# Reading the interface between a minibinder and a DUF4180 protein

The starting design is an 89-residue helical minibinder that lays its second helix against a largely helical patch of a bacterial DUF4180 domain-containing protein. None of these binders has been made or assayed; all structures and binding effects are predictions.

Target: MEIIEHSLKGIKVAEVISNEIIIQNLEDAIDLMGNIYYQGFDKLILYQKNITADFFDLKTKLAGDILQKFAQYQLPLIIIGDFSIYSSKSLNDFIYESNQGRQVRFQSSLNEALNVL

Starting design: MSEAERIEELFERQIERAESPEEKLEVFIVMKIYRRARRRIRELARREGLSGAEARELFEEALEREGRKLGLSERAMEIIKEVIALYQQ

The predicted pose of the binder on its target:
């Protein structure tokens, strides 16, 4: 796992780079949050490919559980990926509603992610 | 041993004693809160001429306020109280 730092007016943002699934379950998400906090980052960027597919299946409740922890500990999260591949109405509605706020956002590119920090 | 060194040793012990990733995460959060508050209060004390007692009171208020704002566990809030007890400025 590699972290690329982006700095914006004293705000440190971590972009996680990996060829592996980083988050398989809630415990992995909490471990990652600890690493991000320990290194002094204020916001986190993750790629869709580094998150278990179960996250994007709302019936598993994994997204709800994980994103509740990010909200509780006030660590804003941006997930970069191709979300047009999903046909689930509930997931698409969740993504749309999430993108109206600032706690978690779903973006199609790094450039778009950096523009909504 | 300085207060800062005693506080960092406290954090190291709490990291070692953590029984879950979430317990460890909360220690890291307290560490961040402490380091930020220490820097801010020392700078304010130098600029405004605060007494040690005044600086300690502001430090205590800052740590407890941030811990409650984040909804930290009772364990993490006890760590904050230990940090405050060790703080001298």
């Amino acid at each position: 796992m590699e972290i690329i730092e982006h700095s914006l007016k004293g705000i440190k943002v971590a972009e996680v780079i990996s060829n592996e699934i980083i988050i398989q379950n809630l415990e992995d998400a909490i471990d990652l949050m600890g690493n991000i906090y320990y290194q002094g980052f204020d916001k986190l960027i993750l790629y869709q490919k580094n998150i278990t597919a179960d996250f994007f299946d709302l019936k598993t409740k994994l997204a709800g559980d994980i994103l509740q922890k990010f909200a509780q500990y006030q660590l804003p999260l941006i997930i970069i990926g191709d979300f047009s591949i999903y046909s689930s109405k509930s997931l698409n509605d969740f993504i749309y509603e999430s993108n109206q706020g600032r706690q978690v956002r779903f973006q199609s590119s790094l450039n778009e992610a950096l523009n909504v920090l | 041993m300085s207060e800062a060194e005693r506080i960092e040793e406290l954090f190291e012990r709490q990291i070692e004693r953590a029984e879950s990733p979430e317990e460890k995460l909360e220690v890291f959060i307290v560490m961040k809160i402490y380091r930020r508050a220490r820097r801010r209060i020392r700078e304010l004390a130098r600029r405004e001429g605060l007494s040690g007692a005044e600086a300690r009171e502001l430090f205590e208020e800052a740590l407890e306020r941030e811990g409650r704002k984040l909804g930290l566990s009772e364990r993490a809030m006890e760590i904050i109280k230990e940090v405050i007890a060790l703080y001298q400025q």

At the centre, binder L25, F28 and I29 cover a surface formed by target I30, M33, G34, Y37, Y38 and Y73. Salt bridges flank it, joining binder E22 to target K69 and binder K32 to target D42. Each round makes replacements in the template, the best binder so far.

## The loop edge and the hydrophobic centre

Problem 1. Binder K32 lies against target Y37, hydrogen-bonds to the backbone of target F41 and pairs with target D42. How does K32Y alter recognition of the target?

Solution. Predicted recognition improves, and this becomes the template. The tyrosine touches target Y37 and G40 and hydrogen-bonds to D42, so broader packing may outweigh the lost salt bridge. Binder R35 gains a hydrogen bond to the backbone of target Y38, while binder P21 and L25 lose touch with target D31 and G34, respectively.

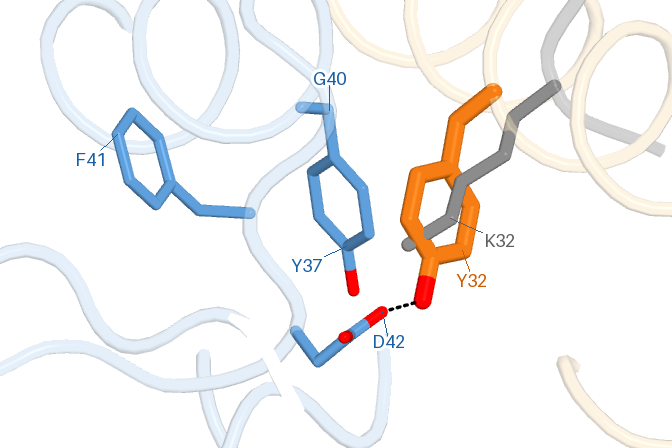
K32Y, with the old side chain gray, the new one orange and target Y37, G40, F41 and D42 blue. Only one of the repeated predictions is pictured each time, with dashes for its possible hydrogen bonds; the description keeps to bonds found in a majority of the models.

Problem 2. Binder I29 touches target Y37 and Y73, and binder R36 forms a salt bridge with target D42. Does I29E+R36N leave binding intact?

Solution. No, predicted binding is severely impaired, so the template stays. No reliable complex emerges. Burying a charge among aromatic rings and removing a salt bridge could each be responsible.

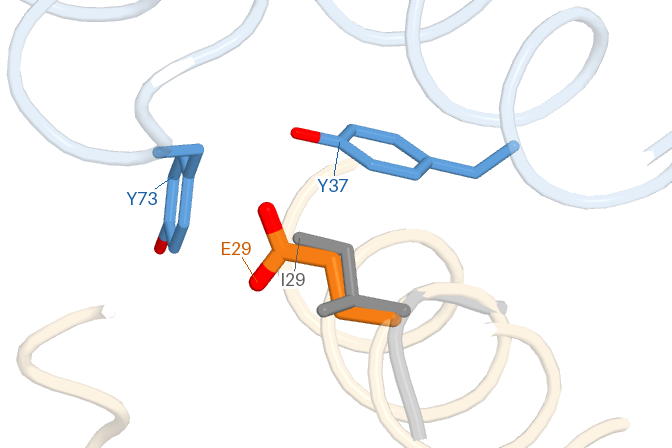
I29E overlaid on the template's pose, beside target Y37 and Y73.

Problem 3. Binder L25 nestles among target I30, M33, Y37 and Y73. Characterise the effect of L25S on binding.

Solution. Strongly unfavourable: modelled binding suffers, and leucine stays. The binder cannot be placed with confidence. Serine is probably too small and polar for this greasy patch.

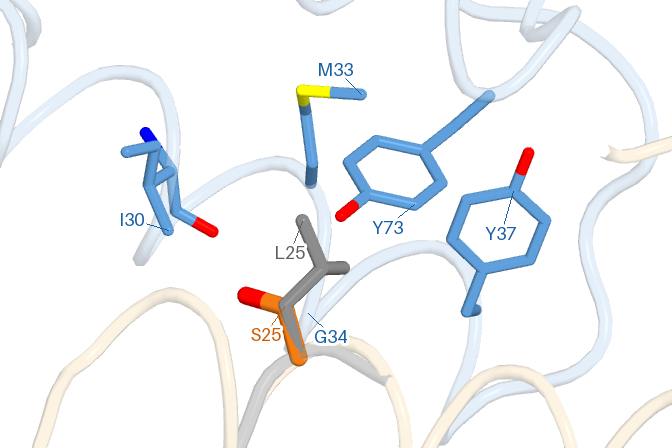
L25S overlaid on the template's pose, among target I30, M33, Y37 and Y73.

Problem 4. How does L25F, which sets an aromatic ring in place of that same leucine, alter recognition?

Solution. Predicted recognition worsens sharply, and the template stands. The binding position becomes uncertain. Hydrophobicity alone seems insufficient, as a large, flat ring may not fit where branched leucine does.

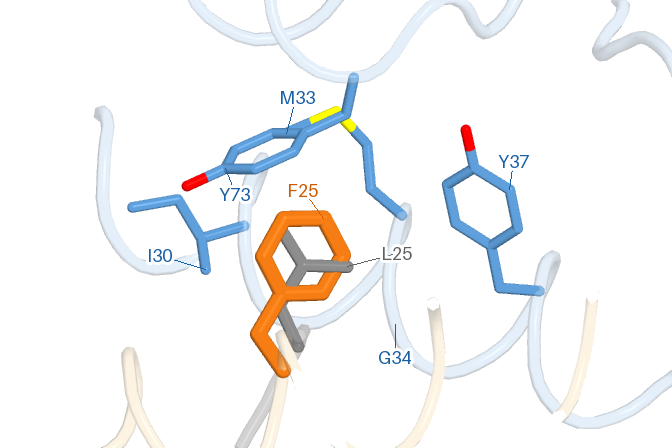
L25F with target I30, M33, Y37 and Y73.

Problem 5. Does L25N, which brings a side chain of similar size to the leucine's patch, leave binding intact?

Solution. No, computed binding is far poorer, and the variant is dropped. It finds no dependable placement, plausibly because the amide sheds water without gaining good hydrogen-bond partners.

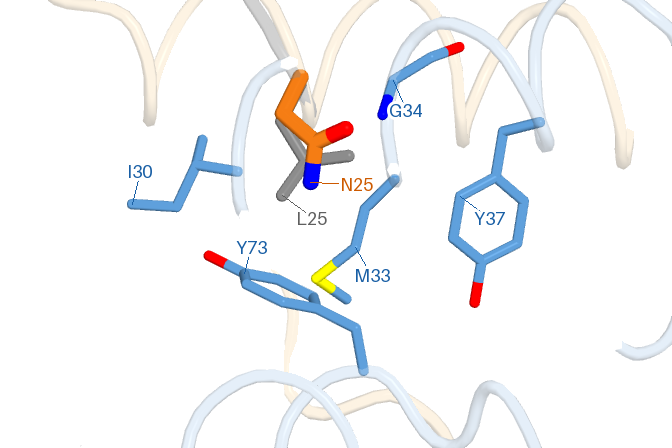
L25N overlaid on the template's pose, near target I30, M33, Y37 and Y73.

Problem 6. Beside that leucine, binder E22 pairs with target K69 and both touches and hydrogen-bonds to target Y73. Characterise the effect of E22A+L25Y.

Solution. Strongly unfavourable: predicted binding suffers, and neither replacement is kept. The arrangement of the complex is unclear. Alanine cannot make glutamate's polar bonds and tyrosine may crowd the centre, but their effects cannot be separated.

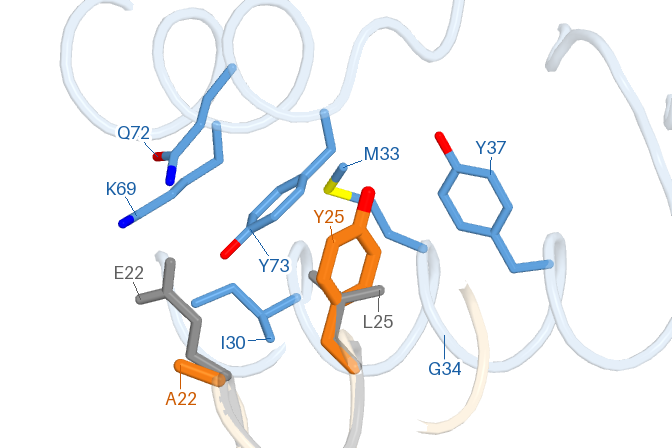
E22A+L25Y overlaid on the template's pose, with target I30, M33, Y37, K69 and Y73.

## The rim of the interface

Problem 7. Binder E22 engages target K69 and Y73, while binder R35 hydrogen-bonds to the backbone of target Y38. How does E22L+R35Q alter recognition?

Solution. Modelled recognition worsens, so the template remains. The leucine still touches target Y73 but makes no polar bonds, and the glutamine has no lasting partner. Losses at either position could explain the decline.

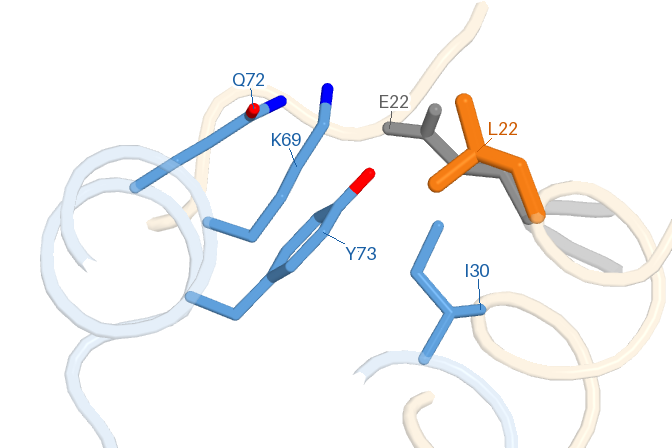
E22L beside target I30, K69, Q72 and Y73.

Problem 8. Binder F28 rests on target G34 and Y38, and the backbone of the binder's own K69, in helix 3, hydrogen-bonds to target Q74. Does F28Y+K69R leave binding intact?

Solution. Yes, and predicted binding improves, so both join the template. The tyrosine keeps the ring's contacts, while the arginine retains the backbone bond and adds a side-chain hydrogen bond to target Q74. That addition may help, although neither replacement is tried alone.

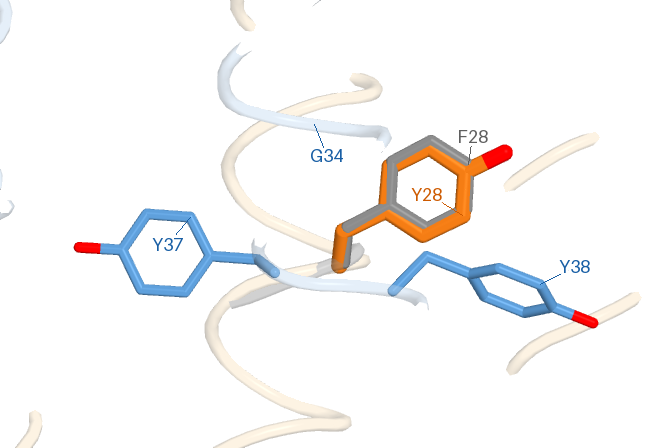
F28Y against target G34, Y37 and Y38.

Problem 9. Binder P21, early in helix 2, touches target I30, and binder L70, in helix 3, touches target Y73 and Q74. Characterise the effect of P21H+L70M.

Solution. Favourable: computed binding improves, and both are carried forward. The histidine meets target E27 and D31, hydrogen-bonding to the latter. The methionine contacts target Q74 and Y37, while binder L25 loses touch with that tyrosine. A hydrogen-bond donor may suit the acidic edge, and a flexible chain may reach the ring more easily; either could supply the gain.

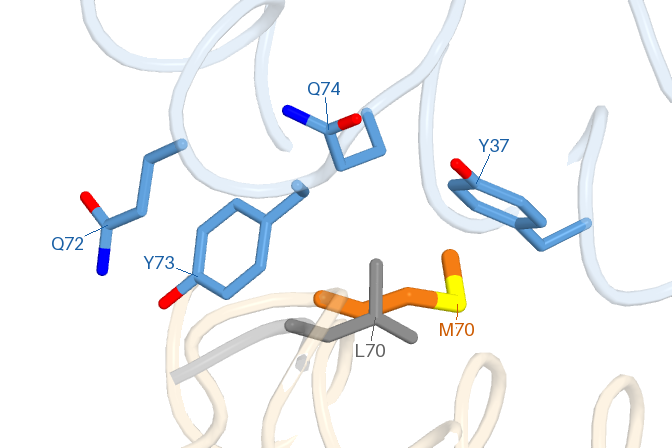
L70M with target Y37, Q72, Y73 and Q74.

## The polar flanks and the helix behind them

Problem 10. Binder Y32 contacts target Y37, G40 and D42, and binder R36 pairs with the same aspartate. How does Y32R+R36E alter recognition?

Solution. Predicted recognition worsens, and the template is retained. The arginine keeps the packing, bonds to the backbone of target F41 and pairs with D42, but the glutamate makes no steady contact. Binder R69 regains a backbone bond to target Q74, and binder M70 reaches target Y73. Losing the ring, or placing an acid near target D42, may outweigh these gains.

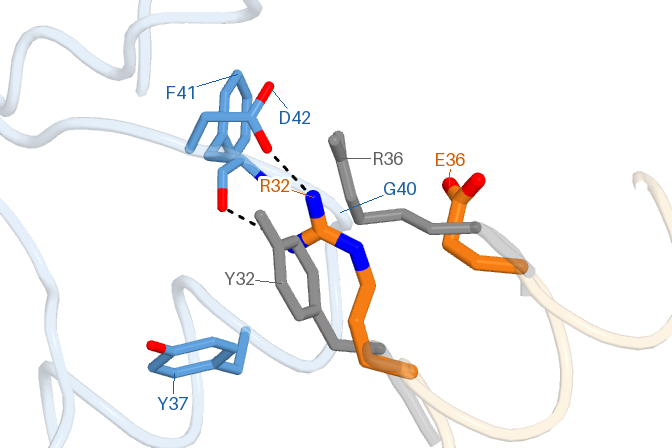
Y32R+R36E beside target Y37, G40, F41 and D42.

Problem 11. Binder M77, in helix 4, has no persistent contact with the target. Does M77R leave binding intact?

Solution. Yes, predicted binding is essentially untouched, and the template stays. Arginine finds no partner either, probably because the position lies outside the interface.

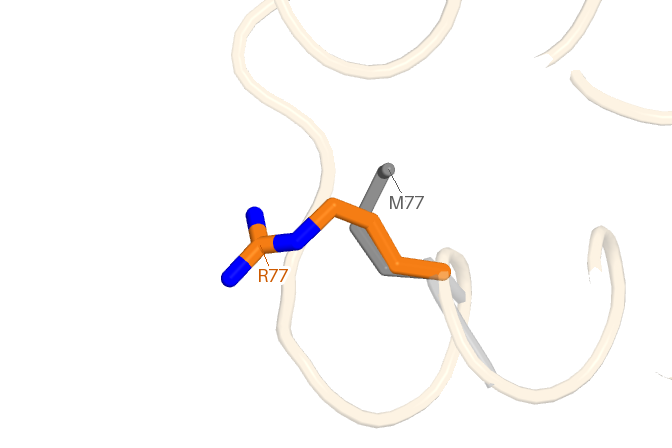
M77R, with no target residue near enough to draw.

Problem 12. Binder E22 bonds to target K69 and Y73, and binder Y32 meets target Y37, G40 and D42. Characterise the effect of E22Y+Y32V.

Solution. Strongly unfavourable: modelled binding suffers, and the pair is discarded. No trustworthy placement emerges. Removing a charge at one flank and a large side chain at the other may loosen both ends, though either could dominate.

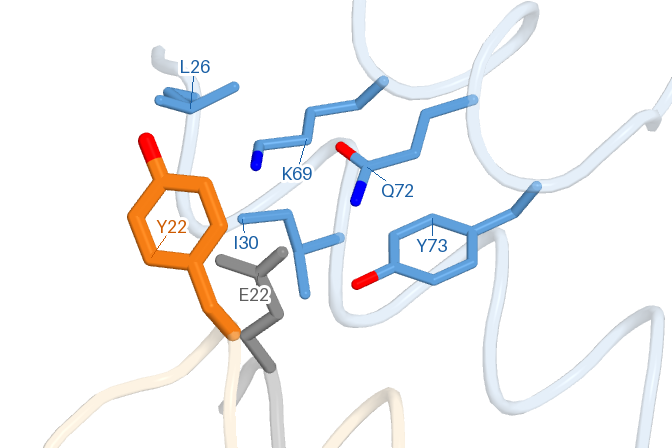
E22Y near target L26, I30, K69, Q72 and Y73.

Problem 13. Binder R36 pairs with target D42, while binder E78, in helix 4, has no steady target partner. How does R36K+E78R alter recognition?

Solution. Predicted recognition is about the same, so the template stands. Lysine preserves the salt bridge and the new arginine stays unengaged, suggesting that either positive residue serves at position 36.

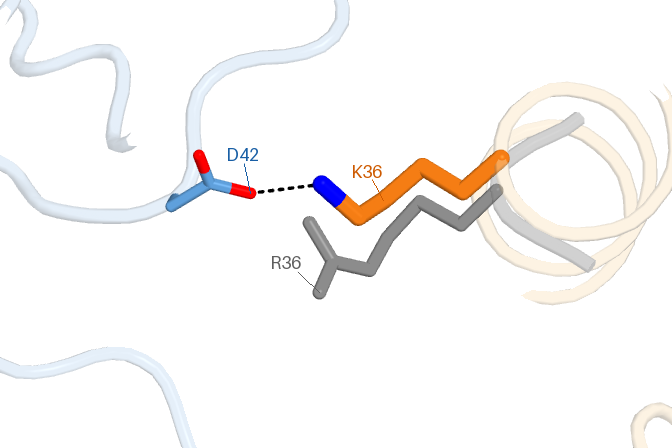
R36K beside target D42.

Problem 14. Binder I80, also in helix 4, lacks stable target contacts, while binder R36 has its salt bridge. Does R36K+I80A leave binding intact?

Solution. Yes, computed binding is essentially untouched, and neither is adopted. Lysine again pairs with target D42, and alanine finds no partner. Binder M70 and L72 lose their respective contacts with target Q74 and Y73, which therefore seem minor.

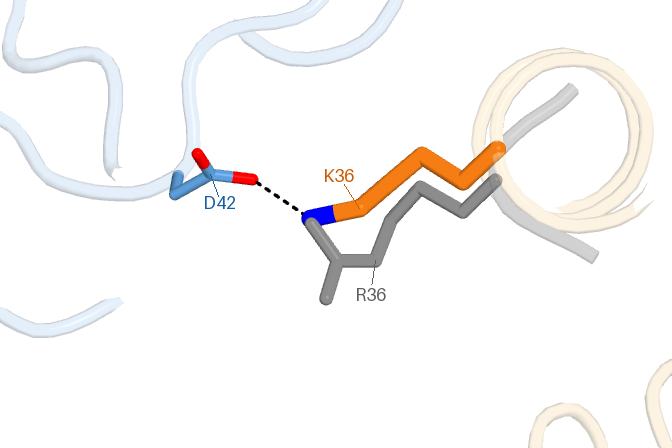
R36K with target D42.

## The central patch and its borders

Problem 15. Binder L25 now touches target I30, M33 and Y73. Characterise the effect of L25Q.

Solution. Unfavourable: predicted binding suffers, and leucine stays. The binder sits differently, with glutamine against target Y37. As with serine and asparagine, a polar group seems ill suited to the leucine's site.

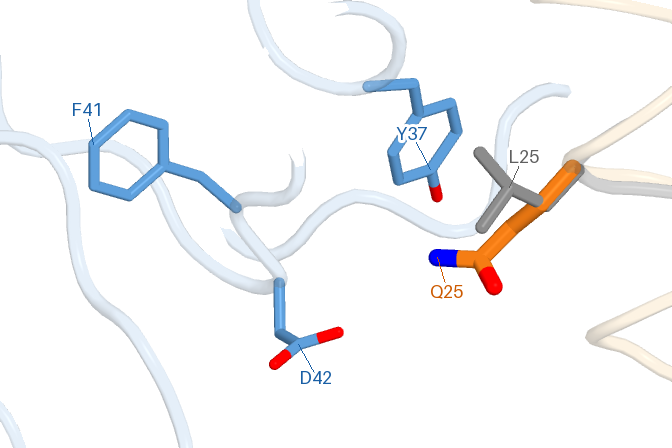
L25Q with the earlier binder overlaid on the new pose, near target Y37, F41 and D42.

Problem 16. Binder R36 pairs with target D42, and binder S73 lies in a loop without lasting target contact. How does R36K+S73G alter recognition?

Solution. Modelled recognition is practically unchanged, and the template remains. The salt bridge persists and glycine stays unengaged, which probably explains the tolerance.

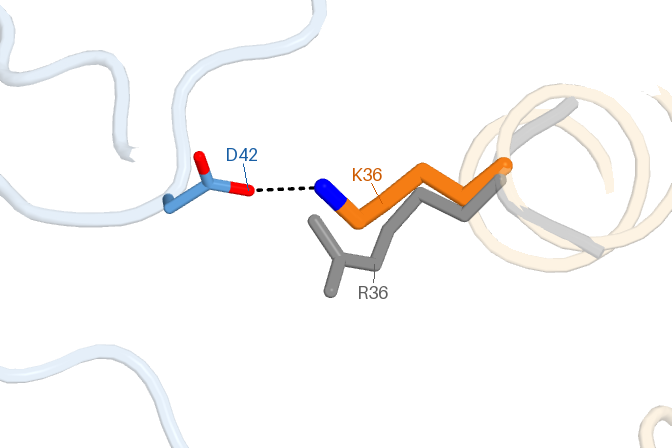
R36K next to target D42.

Problem 17. Binder H21 touches target E27 and hydrogen-bonds to target D31, while binder Y32 touches target Y37 and G40 and hydrogen-bonds to target D42. Does H21K+Y32W leave binding intact?

Solution. Yes, predicted binding is essentially untouched, and the template is kept. Both new residues preserve the packing but lose those hydrogen bonds, and tryptophan bonds to the backbone of target F41 instead. Binder M70 gains contact with target Y73, while binder R35 releases target Y38. Gains and losses may roughly cancel.

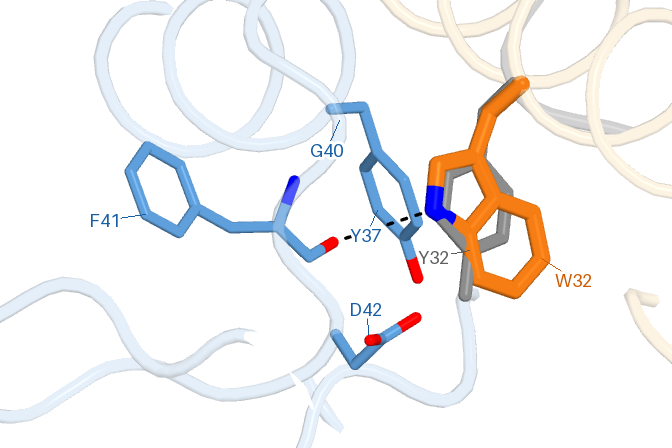
Y32W beside target Y37, G40, F41 and D42.

## The whole interface

The best design comes from round 9 and carries P21H+F28Y+K32Y+K69R+L70M. It is predicted to bind far better than the start, with a confidently modelled interface.

Final design: MSEAERIEELFERQIERAESHEEKLEVYIVMYIYRRARRRIRELARREGLSGAEARELFEEALEREGRRMGLSERAMEIIKEVIALYQQ

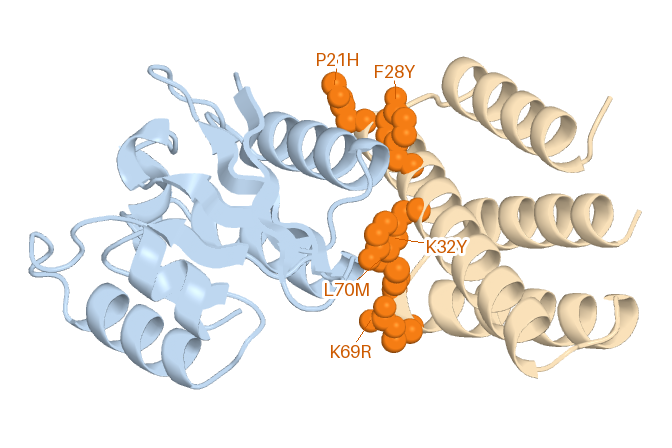
The final complex, with the target pale blue, the binder pale orange and side chains that differ from the start as orange spheres.

The predictions favour a helix with a closely fitted hydrophobic centre and polar flanks. The clearest preference is leucine at binder position 25, against target I30, M33 and Y73. Beside it, the best design has isoleucine at 29 and an aromatic ring at 28, covering the target's tyrosines.

At the target's loop, they favour tyrosine over lysine at binder position 32, with tryptophan apparently tolerated, and arginine or lysine at 36 for target D42. On the other flank, they favour glutamate at 22 for target K69 and Y73. Binder H21, Y28, R69 and M70 accompany predicted gains, but their support, like that for positions 22, 29 and 36, comes from paired replacements.

The predictions argue against polar or aromatic residues at binder position 25 and, less directly, against acids at 29 or 36 and removal of the acid at 22. Replacements tried in helix 4 and the preceding loop bring no evident benefit.